# Shaping an antibody Fv against the toxin YafO

A lysine on a surface loop of YafO, a type II toxin-antitoxin system toxin from Pseudomonadaceae, stood out at this site: both chains of the starting antibody met it, with acidic and aromatic side chains. All structures and binding effects described here were computed, not measured.

Target: MPSVKVSDLFKEVSDWYAFYTVFHDYKLFGDLPDFFGRDEPLDLADMRHIHLARTAKIQARWSREKRQFNRTTPIGEPENDYWLIYAYDDVAEEYLLLTITGPDAHNRKEWGSYLRTILAEIVEPWILGRWTYPDID

Starting Fv: VH: QVQLQQSGAELVKPGASVKLSCKASGYTSNNYWTYWVKQRPGQGLEWIGEIYPRNGDTNFNEKFKSKATLTVDKSSSTAYMQLSSLTSEDSAVYYCTRIGNMDYWGQGTLVTVSA VL: DIQMTQSPASLSVSVGETVTITCRASENIGINLAWYQQKQGKSPQLLVYAASKLADGVPSRFSGSGSGTQYSLKINSLQSEDFGSYYCQHDDNDTSTFGGGTKLEIK

Folding the sequences together gives this model.
Amino acid sequence: MPSVKVSDLFKEVSDWYAFYTVFHDYKLFGDLPDFFGRDEPLDLADMRHIHLARTAKIQARWSREKRQFNRTTPIGEPENDYWLIYAYDDVAEEYLLLTITGPDAHNRKEWGSYLRTILAEIVEPWILGRWTYPDID
Amino acid sequence: QVQLQQSGAELVKPGASVKLSCKASGYTSNNYWTYWVKQRPGQGLEWIGEIYPRNGDTNFNEKFKSKATLTVDKSSSTAYMQLSSLTSEDSAVYYCTRIGNMDYWGQGTLVTVSA
Amino acid sequence: DIQMTQSPASLSVSVGETVTITCRASENIGINLAWYQQKQGKSPQLLVYAASKLADGVPSRFSGSGSGTQYSLKINSLQSEDFGSYYCQHDDNDTSTFGGGTKLEIK
């Protein structure tokens, strides 16, 4: 059974504990919340993202999308374009919650260097075993 | 683990109705579409229709629109398909499946329509 | 209604060979195409979604490609456990249609 850990950076996210609880149940038990959409790699080593629905209108639109892959945040509505960022270590079978990007999460000019910094300073050392994170109560 | 457990085999007479069930076990949410699929012996897969448990929305293959009725009981995590006015053409295995990043398929329910 | 024409209907091949199964849609379906495998006496299993995305746990010898109206499933270096039936499926928000299937027999 994989474990779910939370980075110090993620604890700066508003309502981080609620996001942790929902993410944990989703990854371990398949309990998909109505505000989690597409869940795919970021093409940044072990980093991944989940599209987040910010409004009831987006959630209603997503209920009509049969494949979770098609539940995407709108590029043309930057105020509603937010992603949950995490990493997965397949050797340790461990997830690490990192941050939420947005608005305009698709914007590589705005978010790309931030995500590369997270990869270098948090994810890579964690994969190498240089630090660990405690279980969440 | 998420599993879909379907009801047992049915032997029914022409003209009758049958109600098949598909129960999710584990922590499956109501935010997955549930499909129903028909497979006659030695034949391919045929989509019947689908239901979204959160709100009960349905879509149907036009061929089955008057044949099949789809419902859900959210409190028991169970989807149902009722087949009406049964004929020998309805003899088949019926699968349920839930669609997401991973698809989960039930084991199938054999329905045999025989005089 | 969208129709899915799948070919070949059956195919006999040896272990180690490369197999290509094709599916043609009657109109443009974009990336709304999936591939399923069904072994004898078993439920179908998802292989490919969104035309080219491999489902979790599916061996890398499977690949999907195509867009518009033409799609292919390729199996490199066929293994004995790969025999069975294969189905393409168009799946959009309103409807779903399976192809007629391809029976893959090991010779």

H: and L: mark the antibody's heavy and light chains, and unprefixed residues belong to YafO. Numbering is sequential along each chain. Each variant was built on and compared with the template, the best design up to that point.

## 1. H:Y52R + H:I99G + L:L33F

H:Y52 rested against S63 and H:I99 against R67, while L:L33 had no stable target contact. Predicted affinity decreased, and the complex could not be modelled reliably. Lost packing is a plausible cause, though no single change can be blamed.

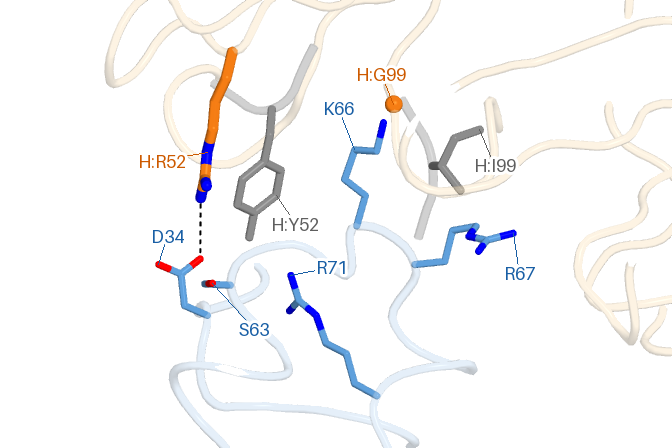
H:Y52R + H:I99G near S63, K66 and R67, with old side chains gray, new ones orange and target residues blue. Only one of the repeated predictions is pictured each time, with dashes for its possible hydrogen bonds; some don't hold up in repeat predictions, and the text doesn't count them.

## 2. H:T34I + H:I99G + H:M102K

Of these residues, only H:I99 consistently touched the target, at R67. The variant lowered predicted affinity and had no dependable pose. Glycine may have loosened CDR-H3, or the new lysine may have fitted poorly.

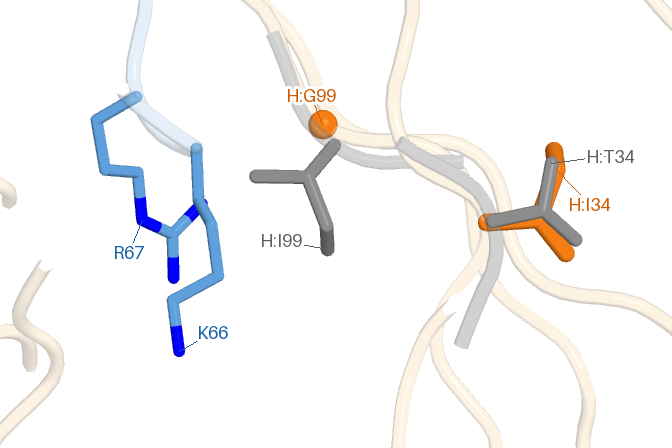
H:T34I + H:I99G with K66 and R67.

## 3. H:Y27L + H:N31G

In CDR-H1, H:Y27 lay against F29, while H:N31 touched D34 and hydrogen-bonded to the L32 backbone and, through its own backbone, to R71. Predicted affinity increased, making this the template.

Leucine preserved the F29 contact, and glycine only grazed L32 and R71. H:S29 let go of the target, but H:T28 gained a backbone hydrogen bond with F29, H:Y52 a hydrogen bond to D34, and H:R54 a salt bridge with D31. Smaller side chains may have let the loop settle differently.

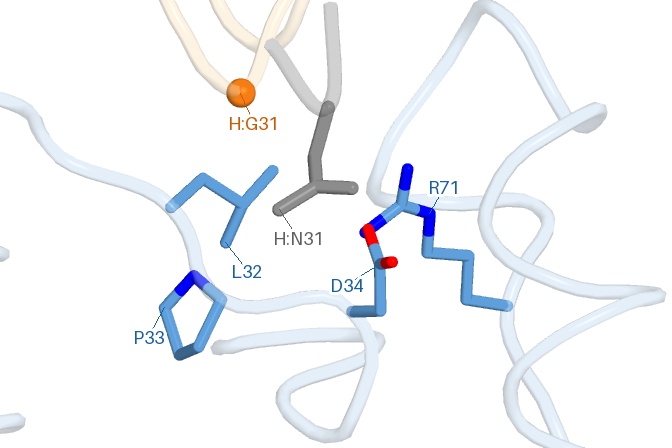
H:N31G beside L32, D34 and R71.

## 4. H:L27N + H:D103S + L:Y49W

H:L27 contacted F29, H:D103 formed a salt bridge with R67, and framework residue L:Y49 leaned on R67 and F69. Predicted affinity decreased sharply. No reliable pose emerged, perhaps because a hydrophobic contact and a charge pair were disturbed together.

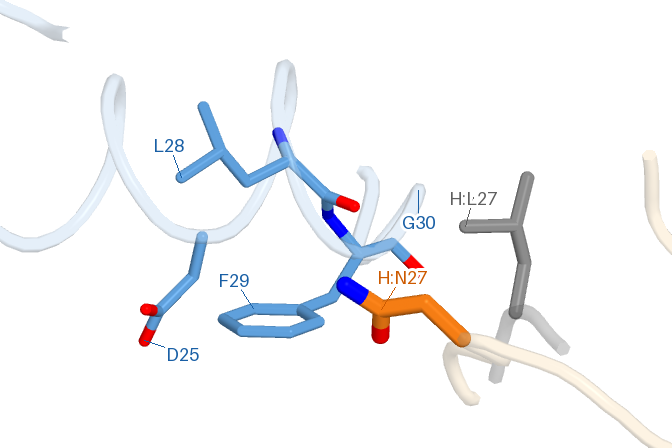
H:L27N near F29 and G30, overlaid on the template's pose.

## 5. H:Y32F

H:Y32 nestled against G30 and L32 and hydrogen-bonded to the G30 backbone. Removing its hydroxyl decreased predicted affinity. Phenylalanine kept the packing but lost the bond, suggesting that the ring alone was not enough.

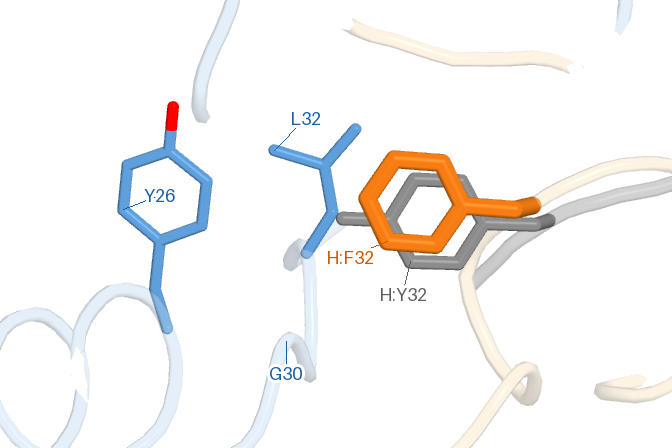
H:Y32F with Y26, G30 and L32.

## 6. H:Y52L + H:R54N + L:A50R

In CDR-H2, H:Y52 bonded to D34 and touched S63, while H:R54 paired with D31 and D34 and bonded to the L32 backbone. L:A50 sat against F69. A large decrease in predicted affinity followed, with no trustworthy pose. Removing partners of the target's aspartates probably hurt, as might placing a charge beside F69.

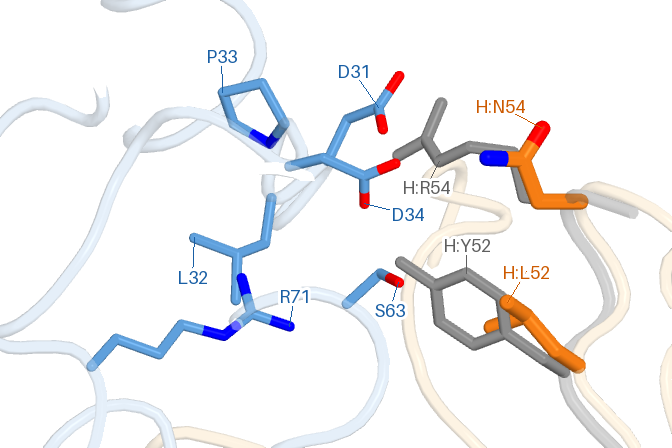
H:Y52L + H:R54N near D31, D34 and S63, overlaid on the template's pose.

## 7. H:W33E

H:W33 in CDR-H1 lay against K66 and hydrogen-bonded to the S63 backbone. Predicted affinity fell steeply, and the variant could not be placed with confidence. Glutamate complements lysine's charge, but apparently could not replace tryptophan's broad packing surface.

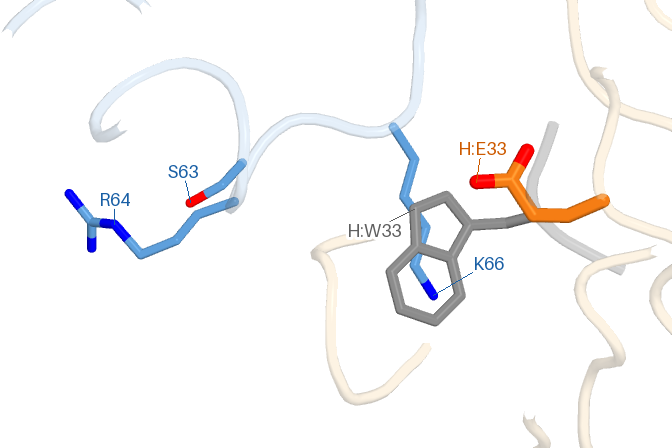
H:W33E with S63, R64 and K66.

## 8. L:D92R

L:D92 in CDR-L3 hydrogen-bonded to K66 through its backbone. Predicted affinity increased greatly, and the change was carried forward.

The arginine made no lasting target contact. Elsewhere, H:Y35 met K66, H:N101 bonded to Q68 and L:I31 reached N70, while L:N93 left R64. The effect may have been indirect, since the arginine's own contacts do not explain it.

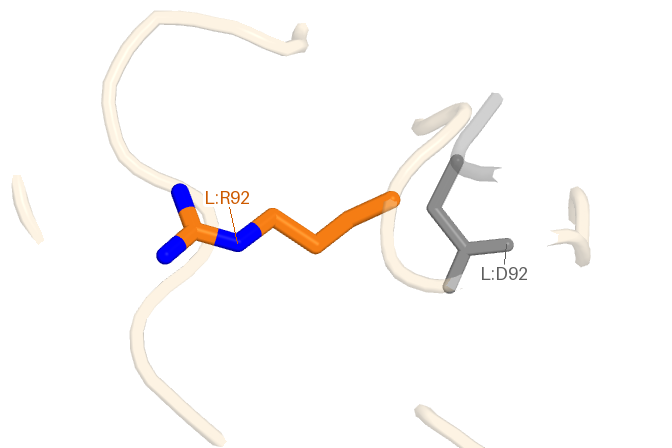
L:D92R, with no target residue near enough to draw.

## 9. H:W33R

In this template, H:W33 rested on K66. Arginine brought a decrease in predicted affinity. It touched K66 and bonded to the S63 backbone, but sat near the positive R71, and H:Y32 lost hold of G30. With glutamate also unfavorable, losing the ring seems the shared problem, possibly joined here by charge repulsion.

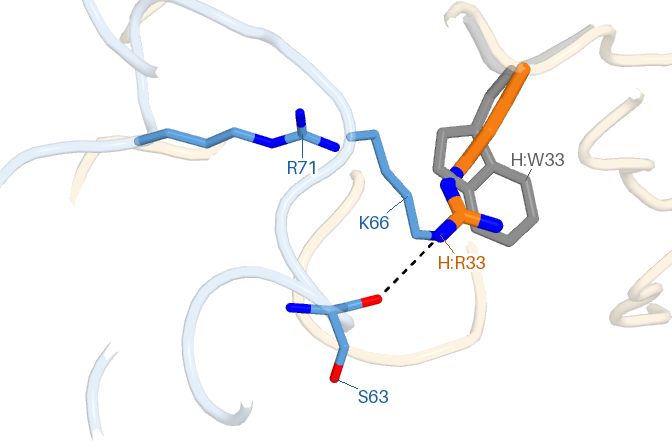
H:W33R with S63, K66 and R71.

## 10. H:S29L + H:T34I + L:I31R

H:S29 and H:T34 had no persistent target contacts, and L:I31 in CDR-L1 touched N70. Predicted affinity increased, so all three changes entered the template.

Neither new heavy-chain residue engaged the target, and the arginine only brushed N70. H:T28 gained a hydrogen bond to D31, while H:R54 lost its salt bridge there. The hydrophobic changes may have supported CDR-H1, but the contacts offer no clear explanation.

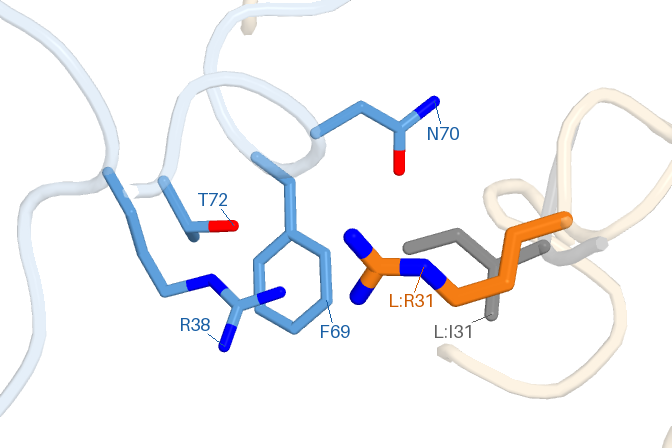
L:I31R near R38, F69 and N70.

## 11. H:Y32D + H:I99G

H:Y32 held G30 and L32, and H:I99 lay against K66 and R67. Predicted affinity decreased markedly, leaving no credible pose. Packing was probably stripped from two parts of the site at once.

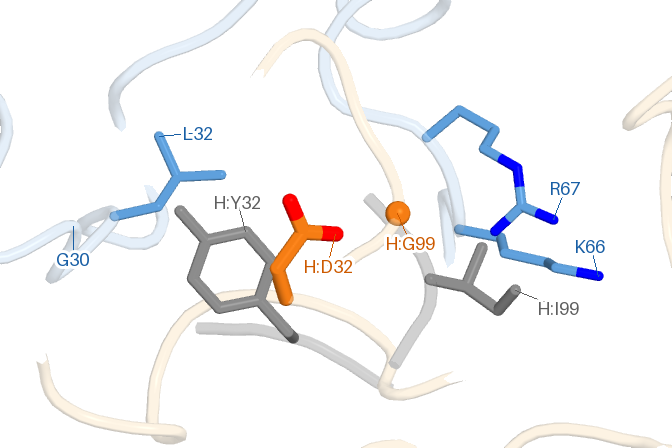
H:Y32D + H:I99G with G30, L32, K66 and R67.

## 12. H:G31N

This change restored the original asparagine where glycine only skimmed L32. The result was a large decrease in predicted affinity. Asparagine made hydrogen bonds with L32, D34 and R71, but neighboring H:N30 lost its packing against D31 and its backbone bond with L32. Glycine likely permitted a loop shape worth more than the added bonds.

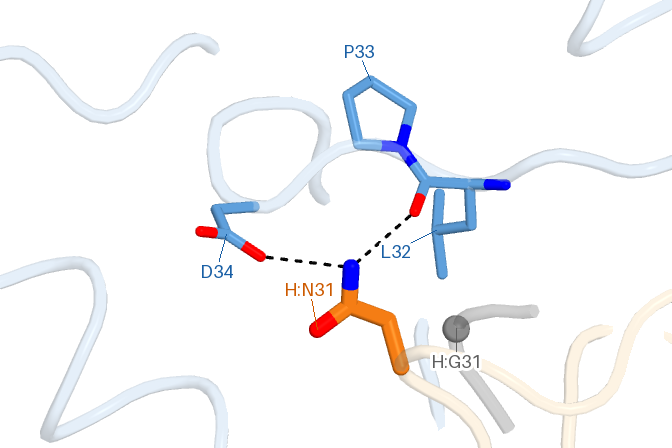
H:G31N beside L32, P33 and D34.

## 13. H:Y32W + H:N101Y

H:Y32 engaged G30 and L32, while H:N101 in CDR-H3 touched and hydrogen-bonded to Q68. Predicted affinity dropped substantially. Tryptophan kept the G30 bond and the new tyrosine reached D39, E40 and F69, yet H:N30 and H:G100 lost their backbone pairings with L32 and Q68. The larger rings may have displaced both loops.

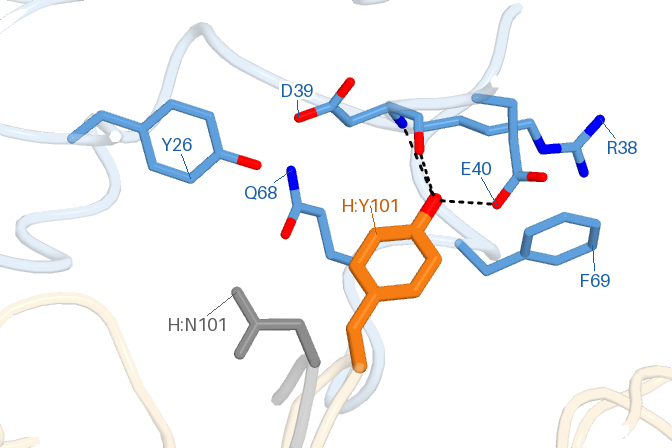
H:N101Y among D39, E40, Q68 and F69.

## 14. H:E50Y + H:G100E + L:A50F

H:E50 formed a salt bridge with K66, H:G100 paired backbones with Q68, and L:A50 touched F69. Together the changes decreased predicted affinity. Tyrosine offered K66 only packing, glutamate engaged R67 and Q68, and phenylalanine met F69 and N70. Losing the salt bridge and H:N101's hold on Q68 may have outweighed these gains.

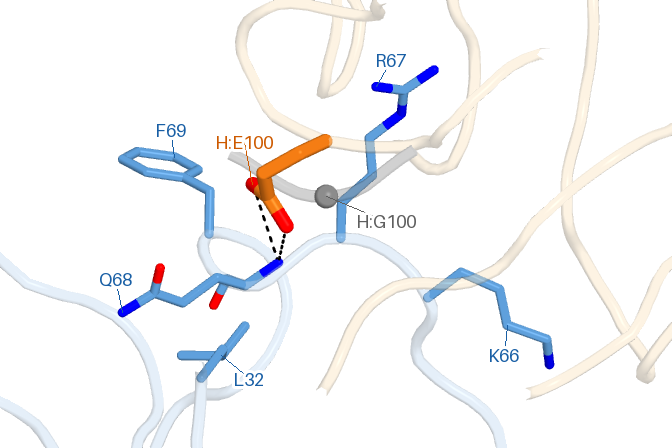
H:G100E near R67, Q68 and F69.

## 15. H:W33Y + H:D103Y

H:W33 flanked K66, and H:D103 balanced the charge of R67. Predicted affinity decreased strongly. Both tyrosines kept those partners, but a hydrogen bond and packing replaced the H:D103 salt bridge, and L:D94 lost its bridge to K66. Although L:D91 picked up R67, the altered charge pairing or the smaller ring at H:33 could be responsible.

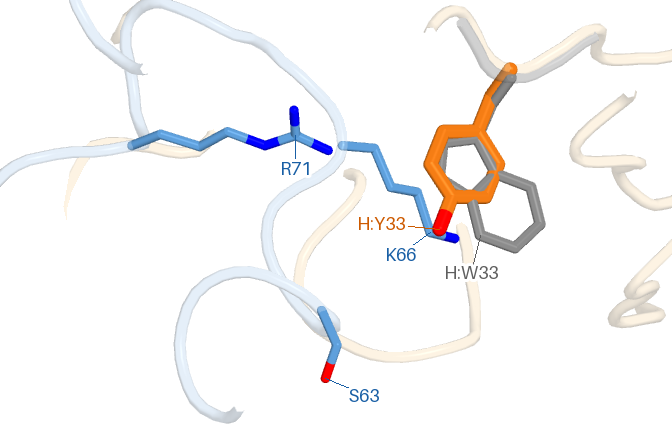
H:W33Y with S63, K66 and R71.

## 16. H:G100Y

H:G100 shared a backbone hydrogen bond with Q68. Tyrosine produced a steep decrease in predicted affinity. It bonded to R67 and Q68, but the original backbone pairing vanished, as did the bonds from H:N101 to Q68 and H:N30 to L32. This position probably had little room for a large side chain.

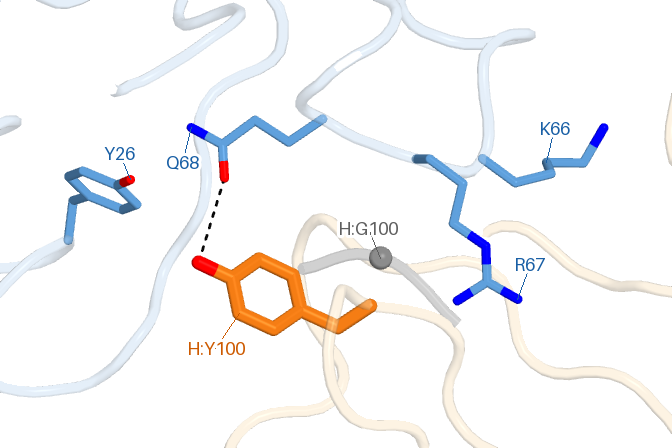
H:G100Y near Y26, R67 and Q68.

## 17. H:N30Y + H:W33D

H:N30 bonded to D31 and the L32 backbone, while H:W33 supported K66. Predicted affinity decreased greatly, and no convincing pose was found. This fitted the other replacements of H:W33, though H:N30Y may have contributed.

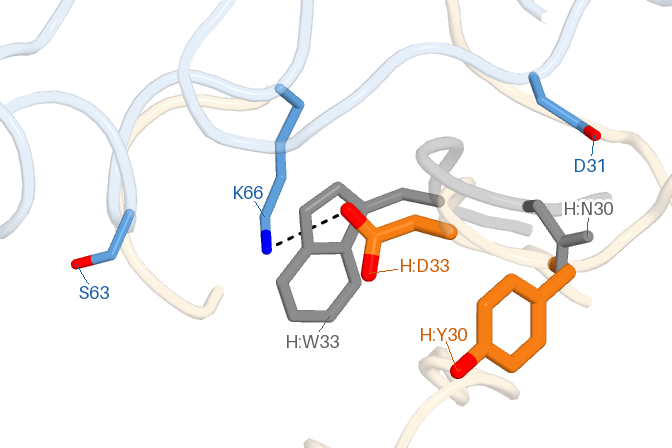
H:N30Y + H:W33D with D31, S63 and K66.

## The resulting design

Variant 10 was the best overall, carrying H:Y27L + H:S29L + H:N31G + H:T34I + L:I31R + L:D92R. Its predicted affinity was far above that of the start, and its interface was modelled with confidence.

Final Fv: VH: QVQLQQSGAELVKPGASVKLSCKASGLTLNGYWIYWVKQRPGQGLEWIGEIYPRNGDTNFNEKFKSKATLTVDKSSSTAYMQLSSLTSEDSAVYYCTRIGNMDYWGQGTLVTVSA VL: DIQMTQSPASLSVSVGETVTITCRASENIGRNLAWYQQKQGKSPQLLVYAASKLADGVPSRFSGSGSGTQYSLKINSLQSEDFGSYYCQHDRNDTSTFGGGTKLEIK

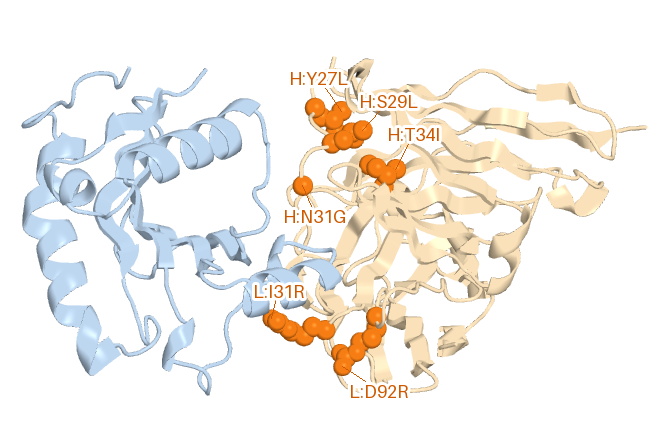
The final complex, with YafO pale blue, the Fv pale orange and side chains that differ from the start as orange spheres.

## What YafO wants from a binder

The predictions favored acidic partners for the target's basic stretch: H:E50 for K66, L:D94 for R64 and K66, and H:D103 for R67. Aromatic and aliphatic surfaces accompanied them, with H:W33 against K66, H:I99 against K66 and R67, and L:Y49 and L:A50 against F69. Of these, only tryptophan's value was tested by single changes.

Along G30 to D34, they favored hydrogen bonds from the H:Y32 hydroxyl, H:N30 and H:Y52, with a positive H:R54 facing D34. Glycine was preferred at H:31 and H:100, apparently allowing backbone pairing with L32 and Q68. Arginine was preferred to aspartate at L:92, despite lacking a steady contact.

The predictions argued against charged residues at H:33, bulk at H:100, and combinations that removed H:I99 or the salt-bridge partners. Extra contacts were a poor trade when they cost the close fit between backbones.